# Shaping a nanobody against a DUF222 domain-containing protein

The target was a DUF222 domain-containing protein from Pseudonocardia, possibly a single domain of it.

Target sequence: MSPSTNQPLLTPRHLAMLRAVAAGRGEALCGCEPDLLIDGRFCDHLATHELFHAGLIITAEPGPIGRRVAADITDIGRQALTVA

Starting nanobody: QVQLQESGGGLVQAGGSLRLSCAASGRTSSINAVGWFRKAPGKEREFVAAILLLFGLTYYADSVKGRFAFSRDNAKNTVYLQMNSLKPEDTAVYYCVAEKRPRSLEMTEEEVDYWGQGTQVTVSS

Here is the predicted structure of the unmutated complex.
């Protein structure tokens, strides 16, 4: 097996991003790998991909590449906030 | 393509313990959640437990909560389900399952991407 990383933890950055999305402050820039904006500013790219890939956040609706749509927190994302 | 191989099933007396293993091979980097379903005779297949691999988040069906626990060995691409305080009603074929893009920790059969072959667990009274 090719171990690329230790198990990543939910860092304060991840939790801050999740809380902001849960509060309705998140937008996704649609694409194959969506970007996240909080209050109109792009978030860390790696943390964004980790949250989307793990299913903690999701786009509220589909959109063409380049469209900004709301970002939503999922049930898994809410669980992560409770454990933290 | 991902292959899942279960092991650790068998016969145990009520109150006993077993540890199920699920080893993944193939394109395992595409897998983001692993879980278990079980099929008992005369019952529909039911969700048992799941773990989100990236952050280690777990979710258990109410019927097993507090008795079953995940652990894992990332170096071996293997997750374990420790099953304690087993009851005759836990008797079933247990299937390891995996999802590429989980949307919830409580998995549904229609969202599962990969299924193992199943391992028999029999709990005698």
């Amino acid at each position: 097996m090719s171990p690329s990383t230790n198990q990543p933890l939910l860092t304060p950055r991840h939790l801050a991003m999740l809380r902001a999305v849960a509060a309705g402050r998140g937008e996704a820039l649609c694409g194959c790998e969506p970007d996240l904006l909080i209050d109109g500013r792009f978030c860390d790219h790696l943390a964004t991909h980790e949250l989307f890939h793990a299913g903690l956040i999701i786009t509220a609706e589909p959109g063409p590449i380049g469209r900004r749509v709301a970002a939503d927190i999922t049930d898994i994302g809410r669980q992560a906030l409770t454990v933290a | 393509q991902v292959q899942l191989q279960e092991s650790g099933g068998g016969l145990v007396q009520a109150g006993g313990s077993l540890r199920l293993s699920c080893a993944a091979s193939g394109r395992t980097s595409s897998i983001n959640a692993v879980g278990w379903f079980r099929k008992a005779p005369g019952k529909e297949r039911e969700f048992v437990a799941a773990i989100l691999l990236l952050f280690g988040l777990t979710y258990y069906a109410d019927s097993v909560k507090g008795r079953f626990a995940f652990s894992r060995d990332n170096a071996k691409n293997t997750v374990y389900l420790q099953m304690n305080s087993l009851k005759p009603e836990d008797t079933a074929v247990y299937y390891c399952v995996a999802e590429k893009r989980p949307r919830s920790l409580e998995m549904t059969e229609e969202e599962v991407d990969y299924w193992g072959q199943g391992t028999q667990v029999t709990v005698s009274s």

The site combined helical residues, including Glu50, Ala54, Ile76 and Gln79, with loop residues such as Pro8, Leu10 and Leu56. Initially, the binder's CDR2 loop gathered around target Ala54, while CDR3 rested on target Ile76. Numbering is sequential along each chain, not by an antibody scheme. All structures and outcomes here were model predictions, untested by experiment.

Each design was made from, and compared with, the parent sequence, meaning the best design so far.

## 1. Leu57Lys + Leu105Phe

Under Leu57Lys + Leu105Phe, the interface was predicted to become weaker. Binder Leu57 in CDR2 had grazed target Ile76 and Ala80, while Leu105 in CDR3 lay against target Ile76 and Gln79. The variant could not be placed reliably. A charge or a rigid ring may have suited this largely nonpolar patch poorly.

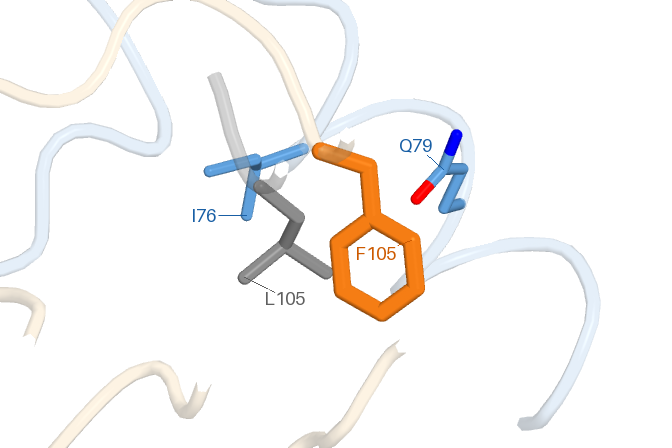
Leu105Phe is shown with the old side chain gray, the new one orange, and target Ile76 and Gln79 blue. Here and below, any dashes link polar atoms that lie close in one sampled model; the text goes by what most predictions agree on, which may be fewer bonds.

## 2. Leu57Ile + Leu105Tyr

For predicted binding, Leu57Ile + Leu105Tyr was detrimental. The same two leucines near target Ile76 were replaced, and no dependable pose emerged. Isoleucine preserved hydrophobicity, which cast suspicion on the bulkier tyrosine, though neither edit was tested alone.

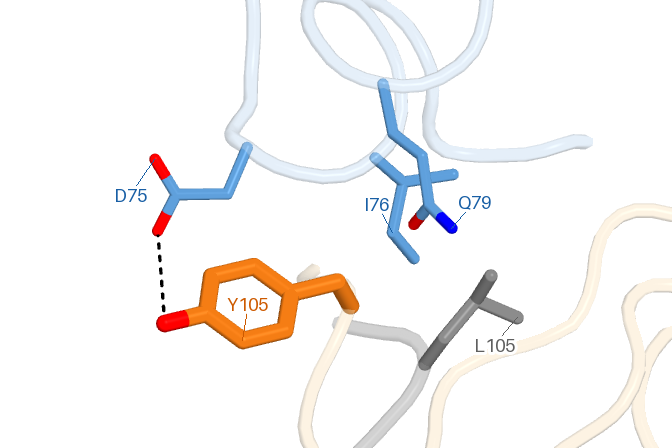
Leu105Tyr is shown beside target Asp75, Ile76 and Gln79.

## 3. Leu54Phe + Arg103Tyr

Leu54Phe + Arg103Tyr moved predicted binding up against the parent sequence. In CDR2, Phe54 kept leucine's contacts with target Pro8, Glu50 and Ala54 and also reached His53. In CDR3, Tyr103 skimmed target Ile58, Thr74 and Ile76, as arginine had, plus Asp75. Binder framework Arg72 stopped leaning on target Gln7. Broader aromatic surfaces plausibly helped, and both edits were carried forward.

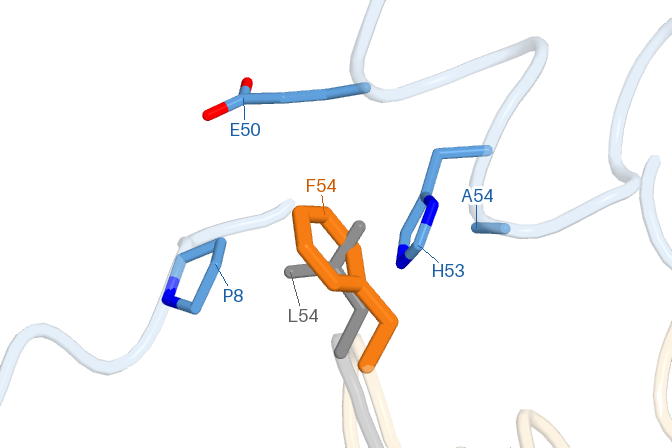
Leu54Phe is shown with target Pro8, Glu50, His53 and Ala54.

## 4. Leu52Ala + Leu57Val

The binder with Leu52Ala + Leu57Val was expected to bind more avidly than the parent sequence. CDR2 position 52 switched from target Ala54 to Ile76, and position 57 extended its contact from target Ala80 to Ile76 and Gln79 as well. Binder Thr58 gained a backbone hydrogen bond to target Gln79 and Tyr103 met target Gly55, although Leu105 lost target Gln79. Smaller side chains may have let CDR2 settle closer to the helix. Both edits were kept.

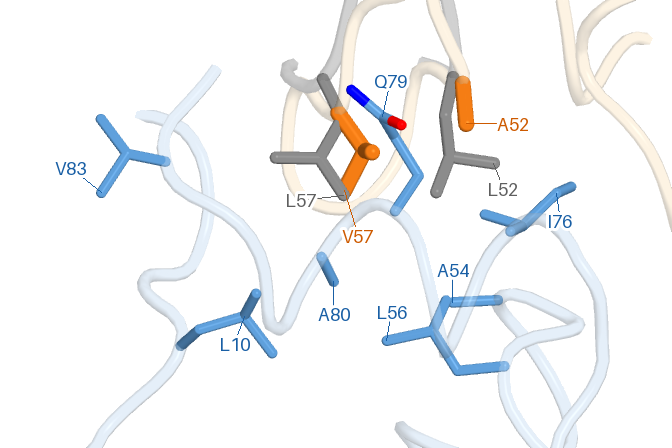
Leu52Ala + Leu57Val is shown with target residues including Ala54, Ile76, Gln79 and Ala80.

## 5. Phe54Trp + Tyr103Ser

Relative to the parent sequence, Phe54Trp + Tyr103Ser was predicted to strongly disfavor complex formation. By now binder Tyr103 lay against target Gly55, Ile58 and Thr74, with backbone-to-backbone hydrogen bonds to Asp75 and Ile76. The variant's pose was uncertain. Serine probably gave up the ring's packing, while tryptophan may have been too large beside target Pro8 and His53.

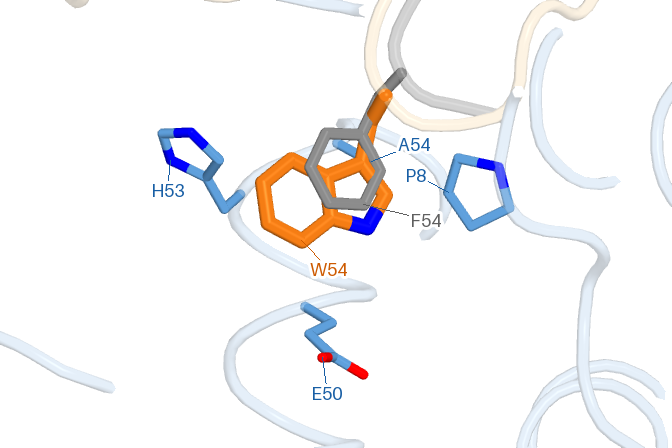
Phe54Trp is shown with target Pro8, Glu50, His53 and Ala54.

## 6. Phe55Tyr + Pro102Glu

Under Phe55Tyr + Pro102Glu, the modelled interface became much weaker. CDR2 Phe55 had occupied a mostly hydrophobic pocket of target Pro8, Leu9, Leu10, His14, Glu50, Ala54 and Leu56, and CDR3 Pro102 had touched target Ile76. No trustworthy arrangement emerged. Burying a hydroxyl may have been costly, as may trading rigid proline for a flexible, charged residue.

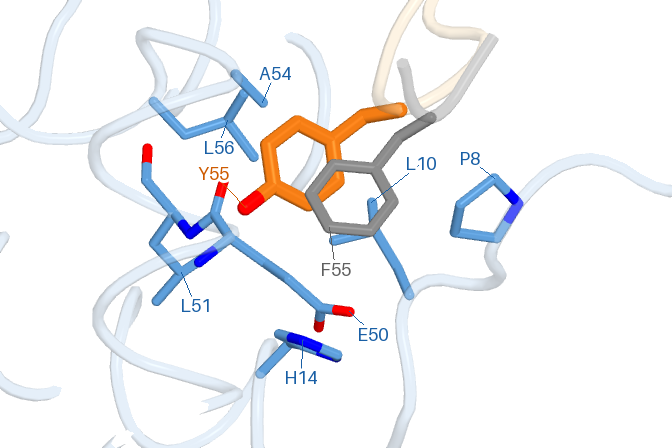
Phe55Tyr is overlaid on the parent pose near target Pro8, Leu10, His14 and Leu56.

## 7. Phe55Tyr + Leu105Val

For computed binding, Phe55Tyr + Leu105Val was severely detrimental. The new contacts could not be assigned, but valine shortened a side chain that had reached target Ile76. A second large setback with tyrosine, under a different partner edit, suggested that the pocket around binder position 55 tolerated a hydroxyl poorly.

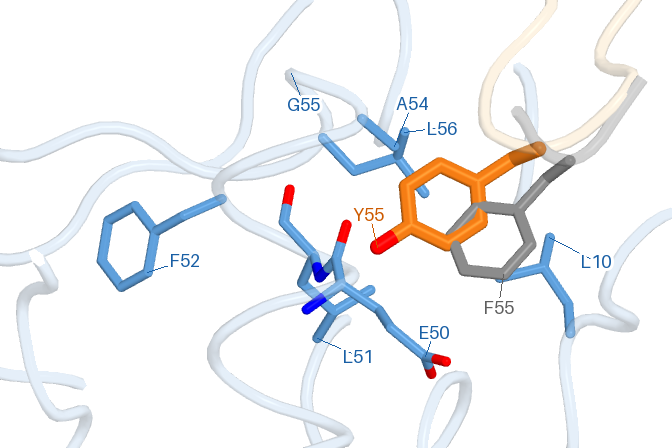
Phe55Tyr is overlaid on the parent pose near target Leu10, Glu50, Ala54 and Leu56.

## 8. Glu99Arg + Ser104Asn

Glu99Arg + Ser104Asn raised predicted binding above that of the parent sequence. In CDR3, neither residue at position 99 contacted the target steadily, and Asn104 rested on target Asp75 just as serine had. The contacts did not explain the gain, though altered charge or loop shape might have contributed. Both edits were carried forward.

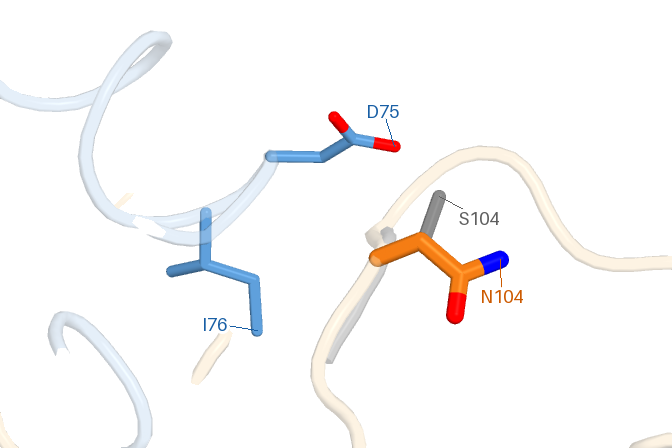
Ser104Asn is shown beside target Asp75 and Ile76.

## 9. Arg101Asn + Leu105Ile

The binder with Arg101Asn + Leu105Ile was expected to bind far less avidly than the parent sequence. CDR3 position 101 had no lasting target contact before or after. Ile105 met target Ile76 and Gln79, as this parent's leucine did, but binder Pro102 lost target Ile76. Either edit could have shifted the loop.

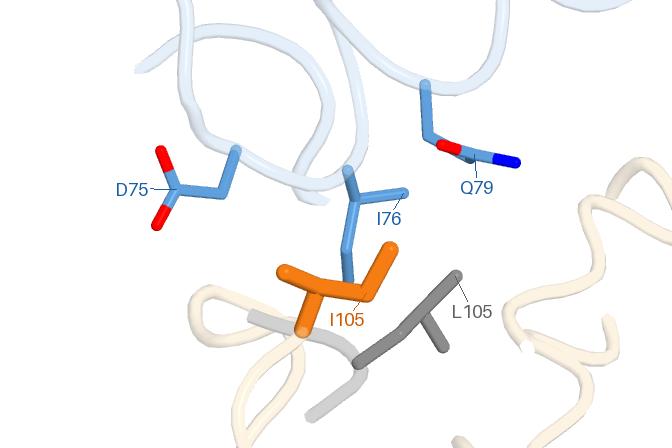
Leu105Ile is shown with target Asp75, Ile76 and Gln79.

## 10. Val34Met + Leu105Ile

In the model, Val34Met + Leu105Ile seemed to greatly disfavor complex formation. CDR1 Val34 had made no steady target contact, and the variant's placement was unresolved. Methionine might have disturbed the binder's own packing, while the recurrence of Ile105 suggested that branching near the backbone fitted poorly beside target Ile76 and Gln79.

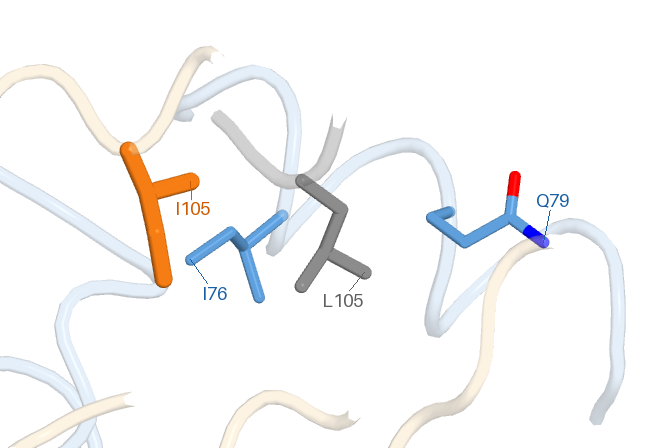
Leu105Ile is overlaid on the parent pose beside target Ile76 and Gln79.

## 11. Tyr103Phe + Asn104Phe

Under Tyr103Phe + Asn104Phe, the interface was predicted to weaken sharply. Binder Phe103 touched only target Ile76, losing tyrosine's packing partners and backbone hydrogen bonds. Binder position 104 left target Asp75, which Leu105 picked up, and Pro102 lost target Ile76. CDR3 appeared to have moved, whether through the missing hydroxyl or the added ring.

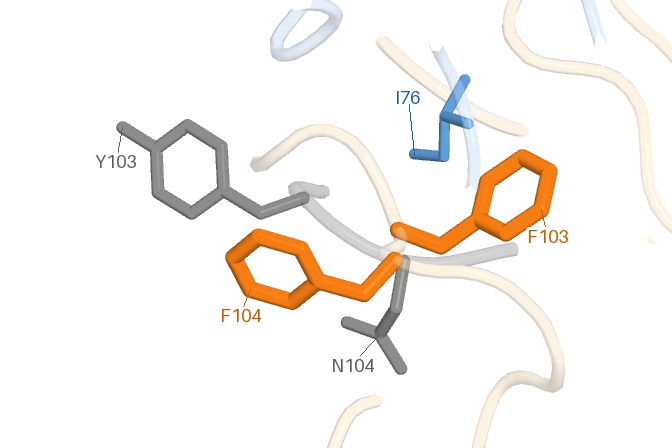
Tyr103Phe + Asn104Phe is shown near target Ile76, with the old binder overlaid on the new pose.

## 12. Phe55Met + Tyr59Phe

For predicted binding, Phe55Met + Tyr59Phe was highly detrimental. No reliable complex was obtained. Flexible methionine may have filled the pocket around target Leu10 less well than a flat ring. CDR2 Tyr59, which had leaned on target Gln79, also lost a hydroxyl that could suit that polar neighbor.

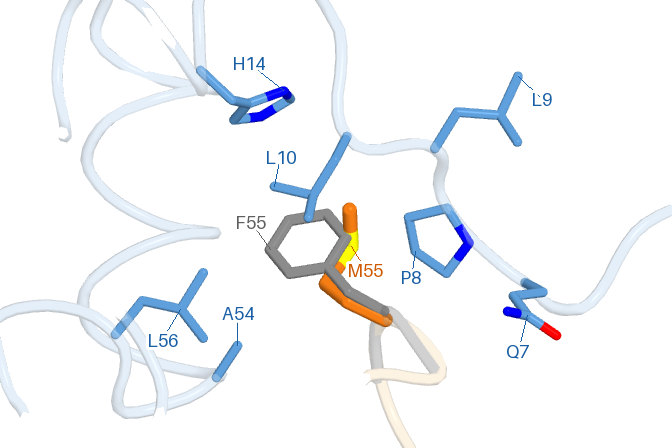
Phe55Met is overlaid on the parent pose near target Pro8, Leu9, Leu10 and His14.

## 13. Phe54Ala + Tyr103Lys

Phe54Ala + Tyr103Lys sent predicted binding far below that of the parent sequence. The edits removed one ring from target Pro8 and His53 and another from target Gly55, Ile58 and Thr74, leaving the pose in doubt. Tiny alanine and charged lysine presumably could not replace that surface.

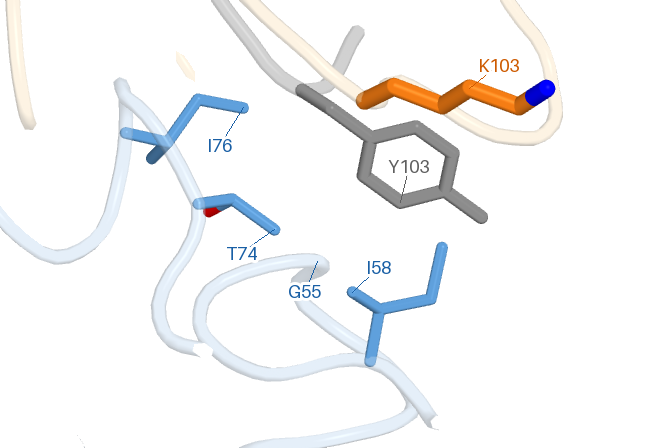
Tyr103Lys is shown with target Gly55, Ile58, Thr74 and Ile76.

## 14. Thr58Val + Leu105Phe

The binder with Thr58Val + Leu105Phe was expected to bind much less avidly than the parent sequence. Its geometry remained unsettled. CDR2 Thr58 had bonded to target Gln79 through its backbone, which valine could in principle retain. As in design 1, a ring at binder position 105 was a plausible but unproven cause.

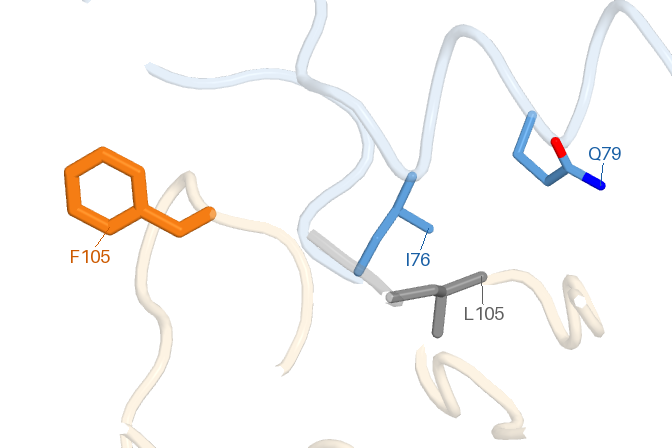
Leu105Phe is overlaid on the parent pose beside target Ile76 and Gln79.

## 15. Phe55Leu + Leu105Val

Relative to the parent sequence, Phe55Leu + Leu105Val was computed to heavily disfavor complex formation. No clear binding mode appeared. Both replacements were hydrophobic but smaller, so they may have left gaps in the pocket at target Leu10 and over target Ile76 and Gln79.

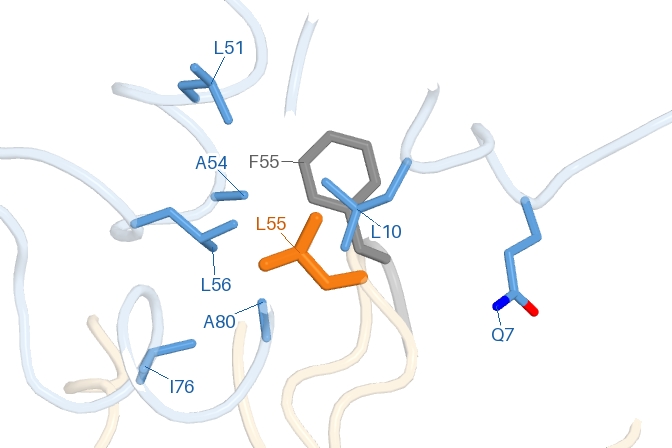
Phe55Leu is overlaid on the parent pose near target Leu10, Leu51, Ala54 and Leu56.

## 16. Tyr103Gln + Leu105Met

Under Tyr103Gln + Leu105Met, the predicted interface became neither appreciably stronger nor weaker. Binder Gln103 gave up tyrosine's contacts and only brushed target Ile76. Met105 kept target Ile76 and Gln79 and added a backbone hydrogen bond to Asp75. Binder Ala52, Val57 and Pro102 lost target Ile76, with Pro102 moving to target Gly55. The new contacts may have offset the losses, and the parent sequence was retained.

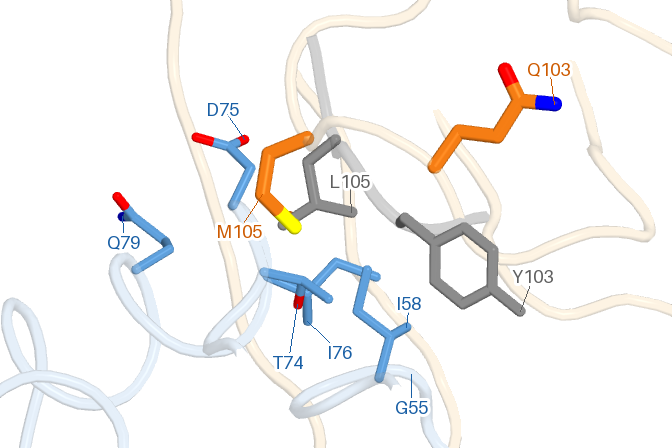
Tyr103Gln + Leu105Met is shown with target Gly55, Ile58, Thr74, Asp75, Ile76 and Gln79.

## 17. Phe54Leu + Asn104Trp

For modelled binding, Phe54Leu + Asn104Trp was strongly detrimental. The variant could not be positioned with confidence. Leucine at binder position 54 had earlier fallen short of target His53, and tryptophan may have been too bulky where asparagine had met target Asp75.

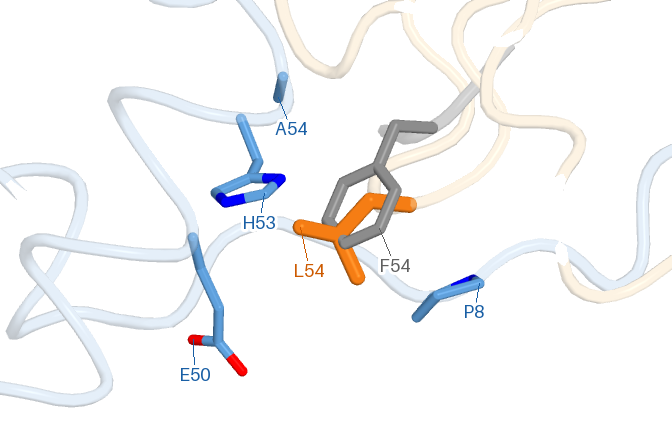
Phe54Leu is shown with target Pro8, Glu50, His53 and Ala54.

## 18. Phe55Gln + Val57Leu

Phe55Gln + Val57Leu brought predicted binding steeply down from the parent sequence. Its contacts were undetermined. Polar glutamine probably suited the pocket at target Leu10 and Leu56 poorly, while leucine restored bulk where valine had fitted against target Ile76, Gln79 and Ala80.

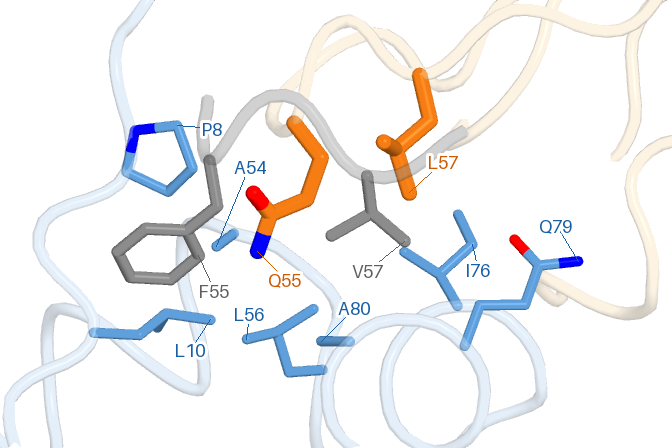
Phe55Gln + Val57Leu is shown with target residues including Leu10, Leu56, Ile76 and Gln79.

## What the predictions favored

The best sequence was design 8, predicted to bind far better than the start, with a confidently modelled interface. It carried Leu52Ala + Leu54Phe + Leu57Val + Glu99Arg + Arg103Tyr + Ser104Asn.

Final sequence: QVQLQESGGGLVQAGGSLRLSCAASGRTSSINAVGWFRKAPGKEREFVAAIALFFGVTYYADSVKGRFAFSRDNAKNTVYLQMNSLKPEDTAVYYCVARKRPYNLEMTEEEVDYWGQGTQVTVSS

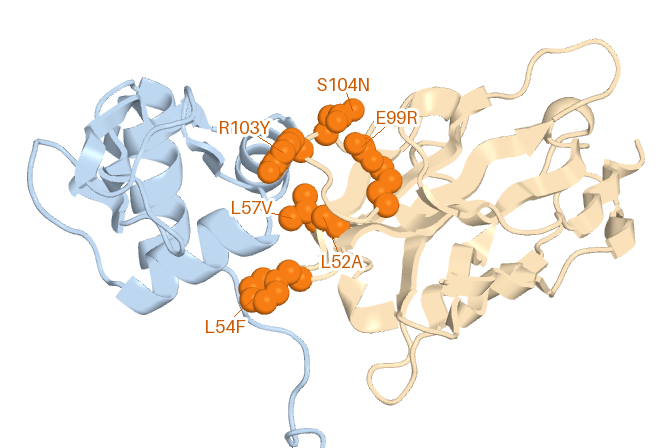
The final complex is shown with the target pale blue, the binder pale orange, and side chains changed from the start as orange spheres.

Because edits came in pairs, preferences at single positions remained inferences. In CDR2, the predictions favored Phe55 in the target's hydrophobic pocket and Phe54 beside target His53. Small Ala52 and Val57 suited the helix bearing target Ile76, while binder Thr58 and Tyr59 engaged target Gln79.

In CDR3, they favored Pro102 and Leu105 on target Ile76, Tyr103 with its packing and backbone hydrogen bonds, and compact, polar Asn104, introduced with Arg99. Gln103 with Met105 was a comparable alternative, so the tyrosine was not indispensable.

The predictions argued against replacing binder Phe55, shrinking or enlarging Phe54, placing rings at 104 or 105, and using valine or isoleucine at 105. Hydrophobicity alone seemed insufficient: each side chain also needed a size and shape suited to its patch of the target.